# Nanobody mutations against the Escherichia coli microcompartments protein

Target, the microcompartments protein of Escherichia coli: MNSLGVIETRGLVAAIQAVDAACKAAGVTCIGYRKVGSGLVTVCFDGEISAVYTAIERGIAVASATDHQANHW

Starting nanobody, numbered sequentially along the chain: QVQLQESGGGLVQAGGSLKLSCTASGLTFSNLSMGWFRQIARKKREFVASIGVRIGTTNYLDSVKGRFIISRDDAKNTLYLQMNSLKPEDTAVYYCAARDYRSLSVSYDRYDYWGQGTQVTVSS

Backbone model:
Amino acid sequence: MNSLGVIETRGLVAAIQAVDAACKAAGVTCIGYRKVGSGLVTVCFDGEISAVYTAIERGIAVASATDHQANHW
Amino acid sequence: QVQLQESGGGLVQAGGSLKLSCTASGLTFSNLSMGWFRQIARKKREFVASIGVRIGTTNYLDSVKGRFIISRDDAKNTLYLQMNSLKPEDTAVYYCAARDYRSLSVSYDRYDYWGQGTQVTVSS
């Protein structure tokens, strides 16, 4: 029984890095990503629910690292 | 409901250290992915560090990497931020934040629960 996991990132670079980290961390398959407007990108994963939760955790961490390098705000 | 309470802030000399704590009550702590954010003056709140719940993945803002250490103690329902080699630029209100990890659709920068904040002031 597979579950669908979704990560939303700011920017394509963060999305690509999240996919890479997620797939290395757990037995999930990336089934696609798309730009959804305003610089946001959605990445989708398929796998067992336990694997999807692990993949999300690792992917989120990498996406956060990529996005929060700003020297403004 | 989940309530987050920060403590450990204060005034410290540059080069010094502080350890922030955040206690959580309400929902089960072991279900919470957690992080620290800070707000400098009238700037946007910025990410500082995060720690996951499944495998304990940590992440840091580049400017604090090597100086700050995030950790958690699930038995005490407490999140920590050890801040070493503090600089005046680290002066901010520090917020504890949490998200239930069991959501299957997650925005990396969205947290559902926030503390009231604790002031850290680093003097030169």

All structures and outcomes here are computed predictions, and none has been confirmed by experiment.

## Arginine 54 to threonine

With arginine 54 to threonine in CDR2, the binder's predicted hold on the target loosens. Neither the starting design nor this candidate settles into a reliable position on the target, so contacts cannot explain the difference. Arg54 stays.

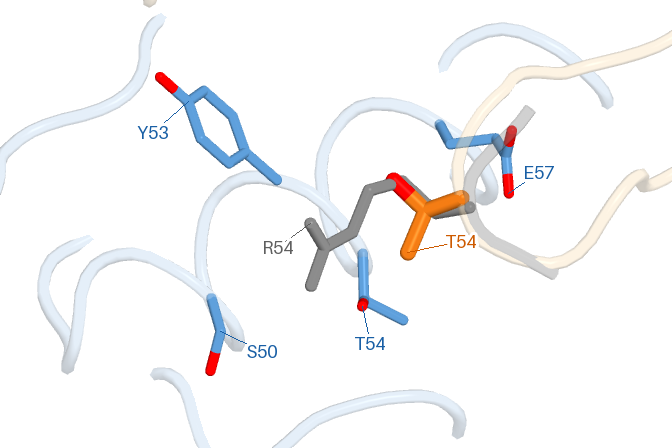
Binder arginine 54 to threonine with target Ser50, Tyr53, Thr54 and Glu57, showing the old side chain in gray, the new one in orange and target residues in blue. Throughout, dashed lines are the polar contacts of just the one model drawn; the text goes by what most predictions agree on, which may be fewer bonds.

## Glycine 52 to valine

The binder bearing glycine 52 to valine, also in CDR2, is predicted to underperform the starting design. Valine adds bulk and restricts the backbone, but the binder's placement is too uncertain to tie either change to the result. The mutation is dropped.

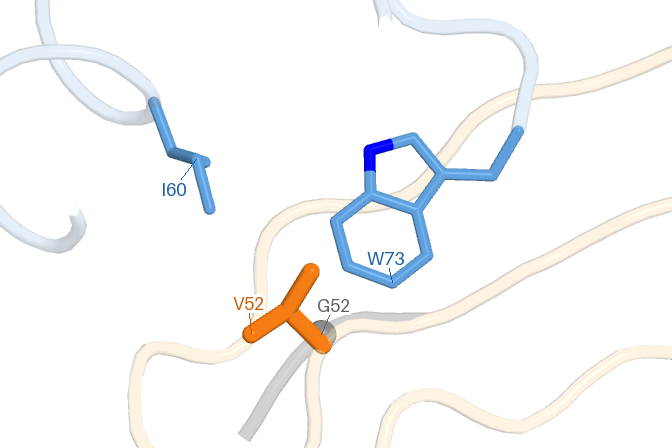
Binder glycine 52 to valine with target Ile60 and Trp73, the old binder laid onto the new pose.

## Glycine 52 to aspartate

Carrying glycine 52 to aspartate, the modelled complex appears less stable than that of the starting design. Again there are no dependable contacts to read. A greasy and a charged replacement both fall short, which may mean the loop needs the small size or flexibility of Gly52, and it is retained.

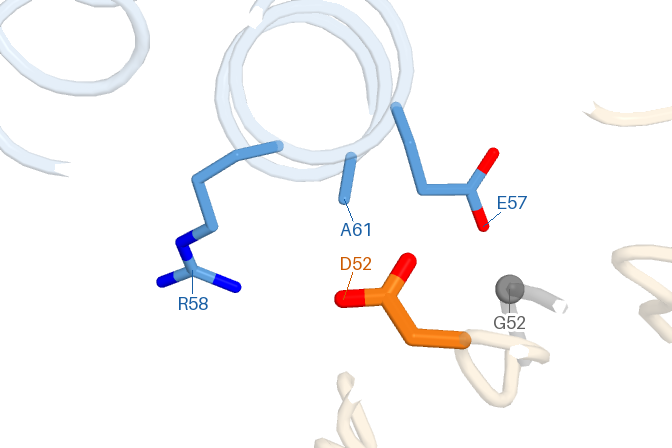
Binder glycine 52 to aspartate with target Glu57, Arg58 and Ala61.

## Valine 53 to lysine

Introducing valine 53 to lysine in CDR2 is expected to leave binding about where it was. The binder's Lys53 forms a backbone hydrogen bond to Glu57 on a target helix, whereas Val53 could not be placed reliably. No salt bridge appears despite the opposite charges, and the starting design remains the best so far.

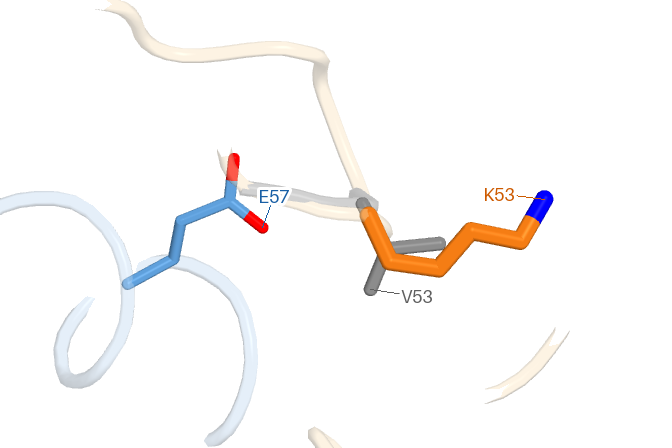
Binder valine 53 to lysine with target Glu57.

## Serine 105 to tryptophan

Next to the starting design, the serine 105 to tryptophan variant is predicted to bind better. The binder now takes up a defined position, with Trp105 of CDR3 lying against Val6 on a target strand. The broad indole ring can cover a hydrophobic side chain as serine cannot, which plausibly anchors the loop. This candidate becomes the best design so far.

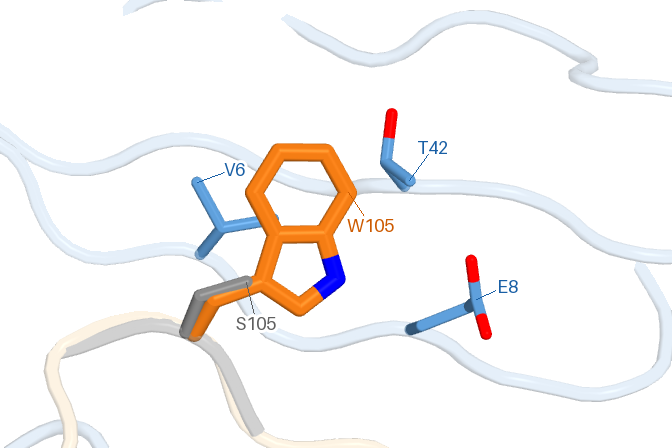
Binder serine 105 to tryptophan with target Val6, Glu8 and Thr42.

## Valine 53 to proline and tyrosine 108 to alanine

Valine 53 to proline in CDR2 and tyrosine 108 to alanine in CDR3 together help predicted binding. In the Trp105 design, the binder's Val53 makes a backbone hydrogen bond to target Glu57, while Pro53 rests against that residue instead. Ala108 keeps the tyrosine's backbone hydrogen bonds to target Glu8 and Ser64 and its contact with Thr9 and Ala63, but no longer reaches Arg10 or Ile60.

Elsewhere, binder Ile55 leaves target Thr54, binder Asn59 leaves target Ala65, and binder Ser107 loses a hydrogen bond to target Glu8. These losses do not explain a gain. Proline may stiffen CDR2, or alanine may let CDR3 sit more comfortably, but neither mutation is tested alone. Both are carried forward.

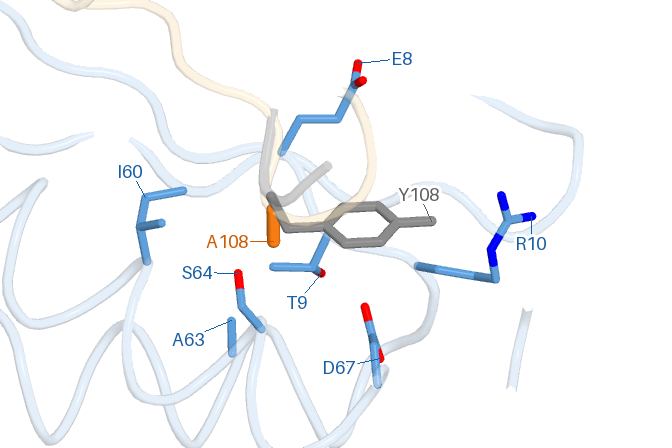
Binder tyrosine 108 to alanine with target Glu8, Thr9, Arg10, Ile60, Ala63, Ser64 and Asp67.

## Leucine 104 to glycine

With leucine 104 to glycine in CDR3, the computed grip on the target weakens relative to the best design so far. The binder's Leu104 pairs its backbone with target Val6 and sets its side chain against Val52, Tyr53 and Ile56 of the helix. Glycine keeps only the backbone pairing. Binder Trp105 gains contact with target Thr42, but that apparently cannot replace the lost hydrophobic fit. Leu104 stays.

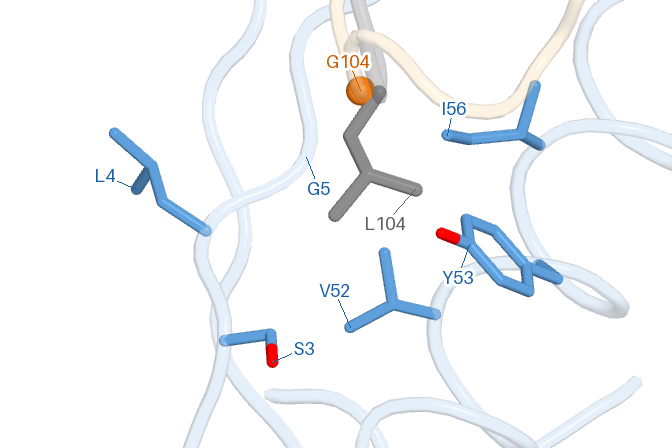
Binder leucine 104 to glycine with target Ser3, Leu4, Gly5, Val52, Tyr53 and Ile56.

## Serine 107 to leucine

The binder bearing serine 107 to leucine in CDR3 does less well in prediction than the best design so far. Its Ser107 only grazes target Glu8 and Ile60, whereas leucine presses against Glu8. A hydrocarbon side chain is a poor partner for a carboxylate, and its bulk may also crowd the site. Serine is kept.

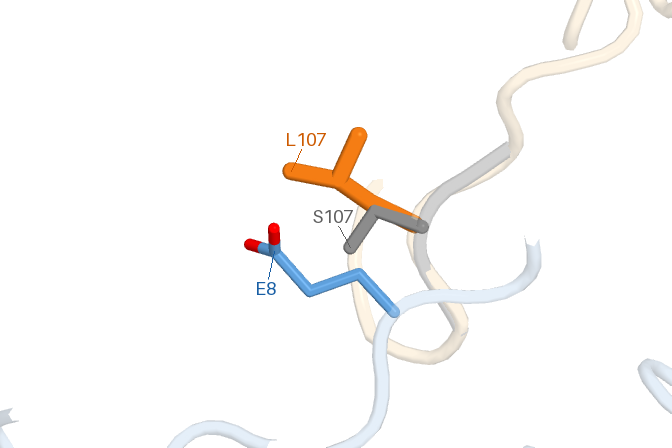
Binder serine 107 to leucine with target Glu8.

## Arginine 110 to glutamine

Carrying arginine 110 to glutamine in CDR3, the predicted complex looks less stable than with the best design so far. The binder's Arg110 forms a salt bridge with target Glu8, while the shorter, neutral glutamine finds no lasting partner. Binder Thr57 also loses contact with target Ala61. The missing charge pair is the likeliest cause, and Arg110 stays.

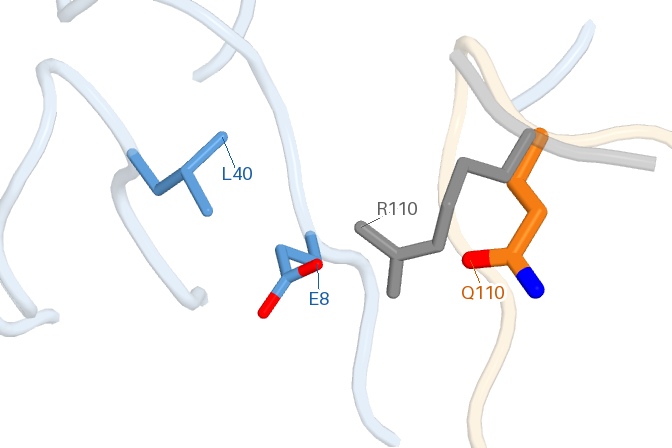
Binder arginine 110 to glutamine with target Glu8 and Leu40.

## Valine 106 to isoleucine

Introducing valine 106 to isoleucine in CDR3 is expected to lower binding. Either residue pairs its backbone with target Val6 and Glu8 and nestles against Ile56 and Ile60, so the changes lie elsewhere. Binder Leu104 loses target Ile56, binder Asn59 shifts from target Ala61 to Ala65, and binder Asp62 gains a hydrogen bond to target Gln69. The extra carbon may overfill a snug space and displace its neighbours. Val106 is retained.

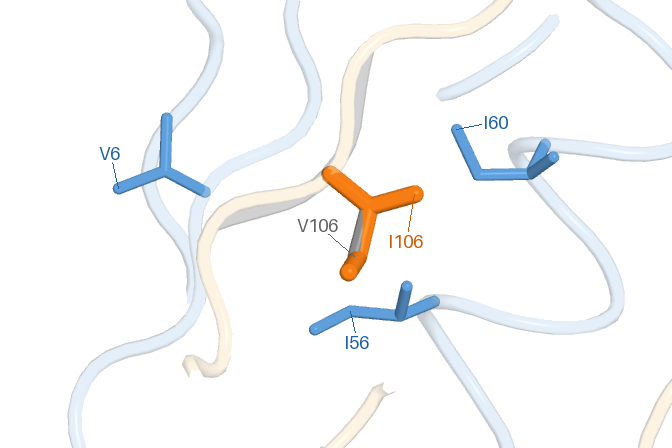
Binder valine 106 to isoleucine with target Val6, Ile56 and Ile60.

## Aspartate 109 to threonine

Next to the best design so far, the aspartate 109 to threonine variant binds better in prediction. The binder's Asp109, in CDR3, makes a salt bridge with target Arg10 but also sits near the negatively charged Asp67. Threonine gives up the bridge and lies against target Thr9 and Arg10. Relief of the repulsion, together with this new contact, seems to outweigh the lost attraction. The mutation is carried forward.

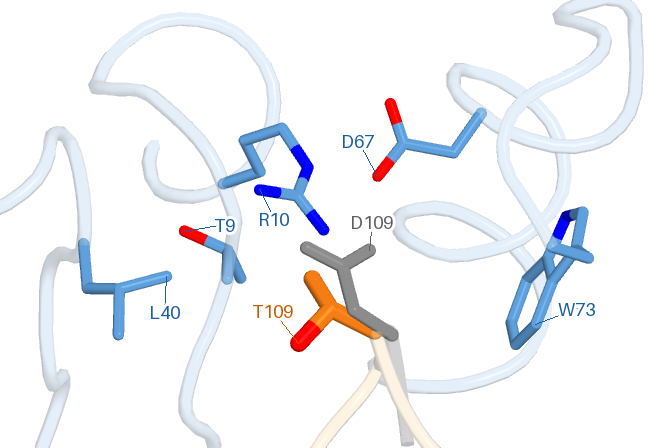
Binder aspartate 109 to threonine with target Thr9, Arg10, Leu40, Asp67 and Trp73.

## Alanine 108 to lysine

Alanine 108 to lysine in CDR3 badly hurts predicted binding. The binder's Ala108 bridges strand and helix, with backbone hydrogen bonds to target Glu8 and Ser64 and its methyl against Thr9 and Ala63. With lysine, the binder can no longer be placed reliably. Tyrosine was accommodated here, so size alone is an unlikely cause, and a positive charge in a close-fitting site near target Arg10 may be the problem. Ala108 stays.

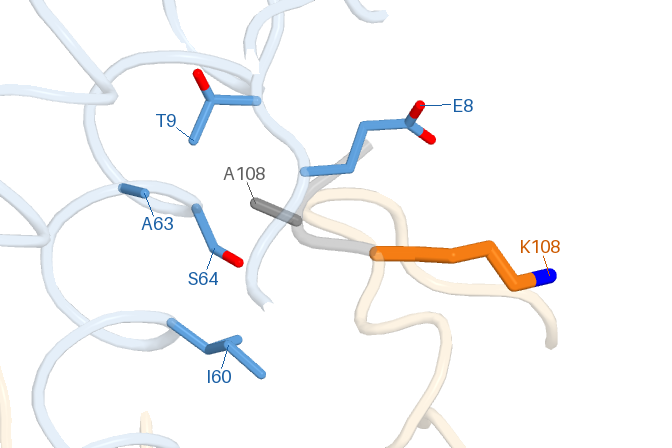
Binder alanine 108 to lysine with target Glu8, Thr9, Ile60, Ala63 and Ser64.

## Serine 107 to histidine

With serine 107 to histidine, the binder's modelled hold slackens. Histidine leans on target Glu8, which serine only brushes, and the adjacent binder Ala108 loses contact with target Ala63. Since polar histidine and greasy leucine both fall short, bulk is the more likely shared problem. The mutation is dropped.

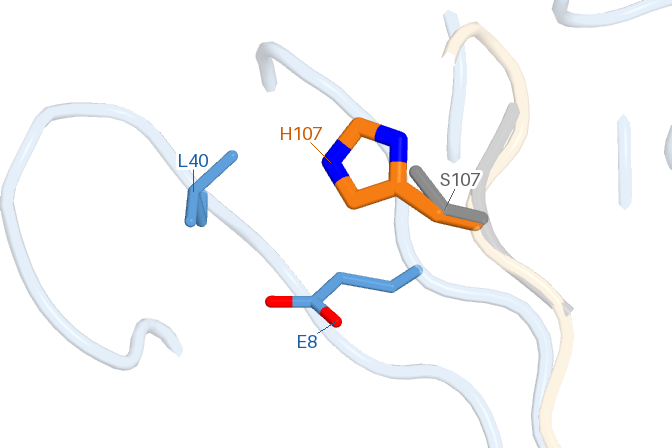
Binder serine 107 to histidine with target Glu8 and Leu40.

## Serine 50 to arginine

The binder bearing serine 50 to arginine in CDR2 is predicted to trail the best design so far. Its Ser50 has no consistent target contact, whereas arginine forms a salt bridge with target Glu57, and binder Tyr101 gains a hydrogen bond to the same residue. However, binder Arg54, Ile55 and Gly56 all lose their backbone hydrogen bonds to Glu57. The arginine appears to compete for a glutamate that the loop already holds well. Ser50 stays.

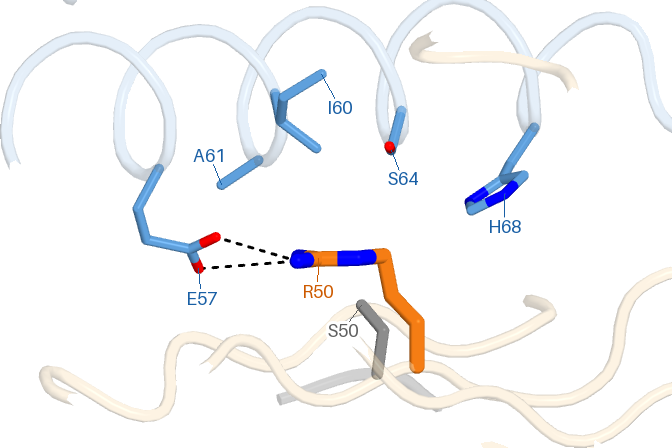
Binder serine 50 to arginine with target Glu57, Ile60, Ala61, Ser64 and His68.

## Arginine 99 to lysine and serine 107 to tyrosine

Carrying arginine 99 to lysine and serine 107 to tyrosine, both in CDR3, the computed complex appears less stable than with the best design so far. The binder's Arg99 hydrogen bonds to target Ser64, while lysine only skims Ser64 and Ile60. Tyr107 lies against target Glu8, as the other large replacements do, and binder Thr57 loses target Ala61. Either mutation could be responsible, and neither is kept.

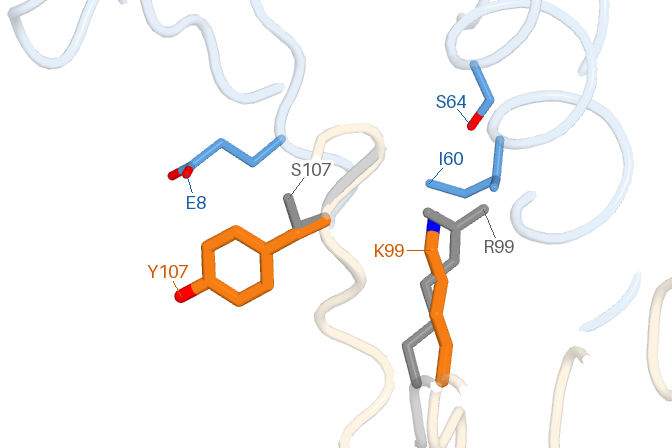
Binder arginine 99 to lysine and serine 107 to tyrosine with target Glu8, Ile60 and Ser64.

## Threonine 57 to valine

Introducing threonine 57 to valine in CDR2 should, by prediction, leave binding essentially intact. The similarly shaped valine keeps the backbone hydrogen bond to target Glu57 and the contact with Glu57, Arg58 and Ala61. Only the hydroxyl's bond to Glu57 disappears, suggesting that it contributes little. With no clear gain, the binder keeps Thr57.

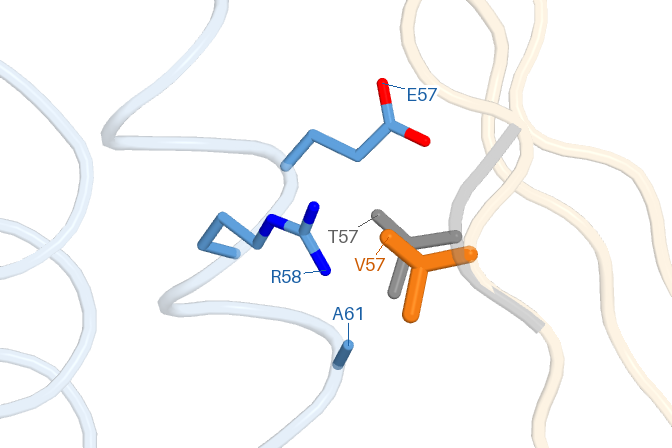
Binder threonine 57 to valine with target Glu57, Arg58 and Ala61.

## Leucine 104 to isoleucine

Next to the best design so far, the leucine 104 to isoleucine variant is predicted to bind far worse. Isoleucine keeps the backbone pairing with target Val6 and the contact with Tyr53, but trades Val52 and Ile56 on the helix for Leu4 and Gly5 on the strand. Like glycine, it misses part of the helix surface that leucine covers. Its branch next to the backbone may also strain the loop, though the contacts alone do not explain so large a drop. Leu104 stays.

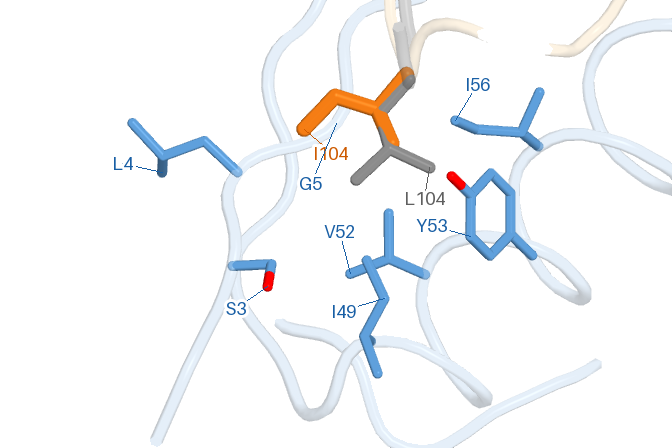
Binder leucine 104 to isoleucine with target Ser3, Leu4, Gly5, Ile49, Val52, Tyr53 and Ile56.

## The overall best design

The best design combines valine 53 to proline, serine 105 to tryptophan, tyrosine 108 to alanine and aspartate 109 to threonine. It is predicted to bind far better than the starting nanobody, with moderate confidence in the modelled interface.

Final sequence: QVQLQESGGGLVQAGGSLKLSCTASGLTFSNLSMGWFRQIARKKREFVASIGPRIGTTNYLDSVKGRFIISRDDAKNTLYLQMNSLKPEDTAVYYCAARDYRSLWVSATRYDYWGQGTQVTVSS

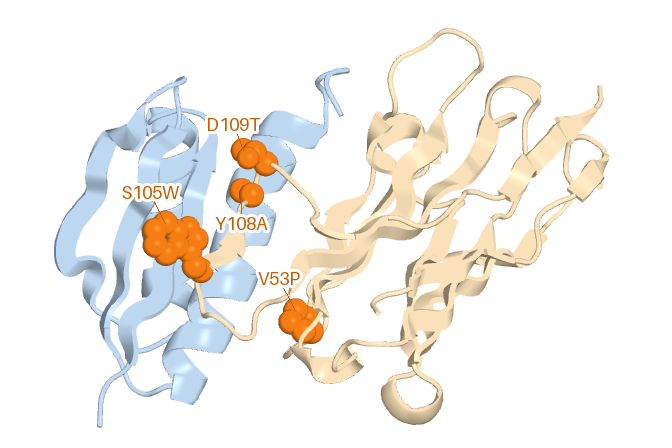
The whole final complex, with the target in pale blue, the binder in pale orange and side chains that differ from the start as orange spheres.

## What this target wants from a binder

The predictions favor a CDR3 that runs along the target strand, with the backbone of binder residues 104, 106 and 108 paired to target Val6 and Glu8. Shape matters as well as hydrophobicity: leucine at 104 and valine at 106 suit the helix face from target Val52 to Ile60, and tryptophan at 105 covers target Val6. The favored binder has a small residue at 107, an uncharged one such as alanine at 108, neutral threonine at 109, and arginine at 110 to pair with target Glu8.

On the helix, the predictions favor CDR2 holding target Glu57 through the backbone of binder residues 54 to 57, with Pro53 alongside and either threonine or valine at 57. Binder Arg99 bonds to target Ser64, and binder Tyr101 rests on target Tyr53, Ile56 and Glu57. Binder Phe37, Arg45 and Tyr111 meet target Trp73, and binder Phe47 meets target His68, although these contacts are untested by mutation.

The predictions disfavor glycine or isoleucine at binder position 104, isoleucine at 106, bulk at 107, lysine at 108, a negative charge at 109 and loss of the charge at 110. They also disfavor arginine at 50, whose new salt bridge comes at the expense of the backbone hydrogen bonds to target Glu57.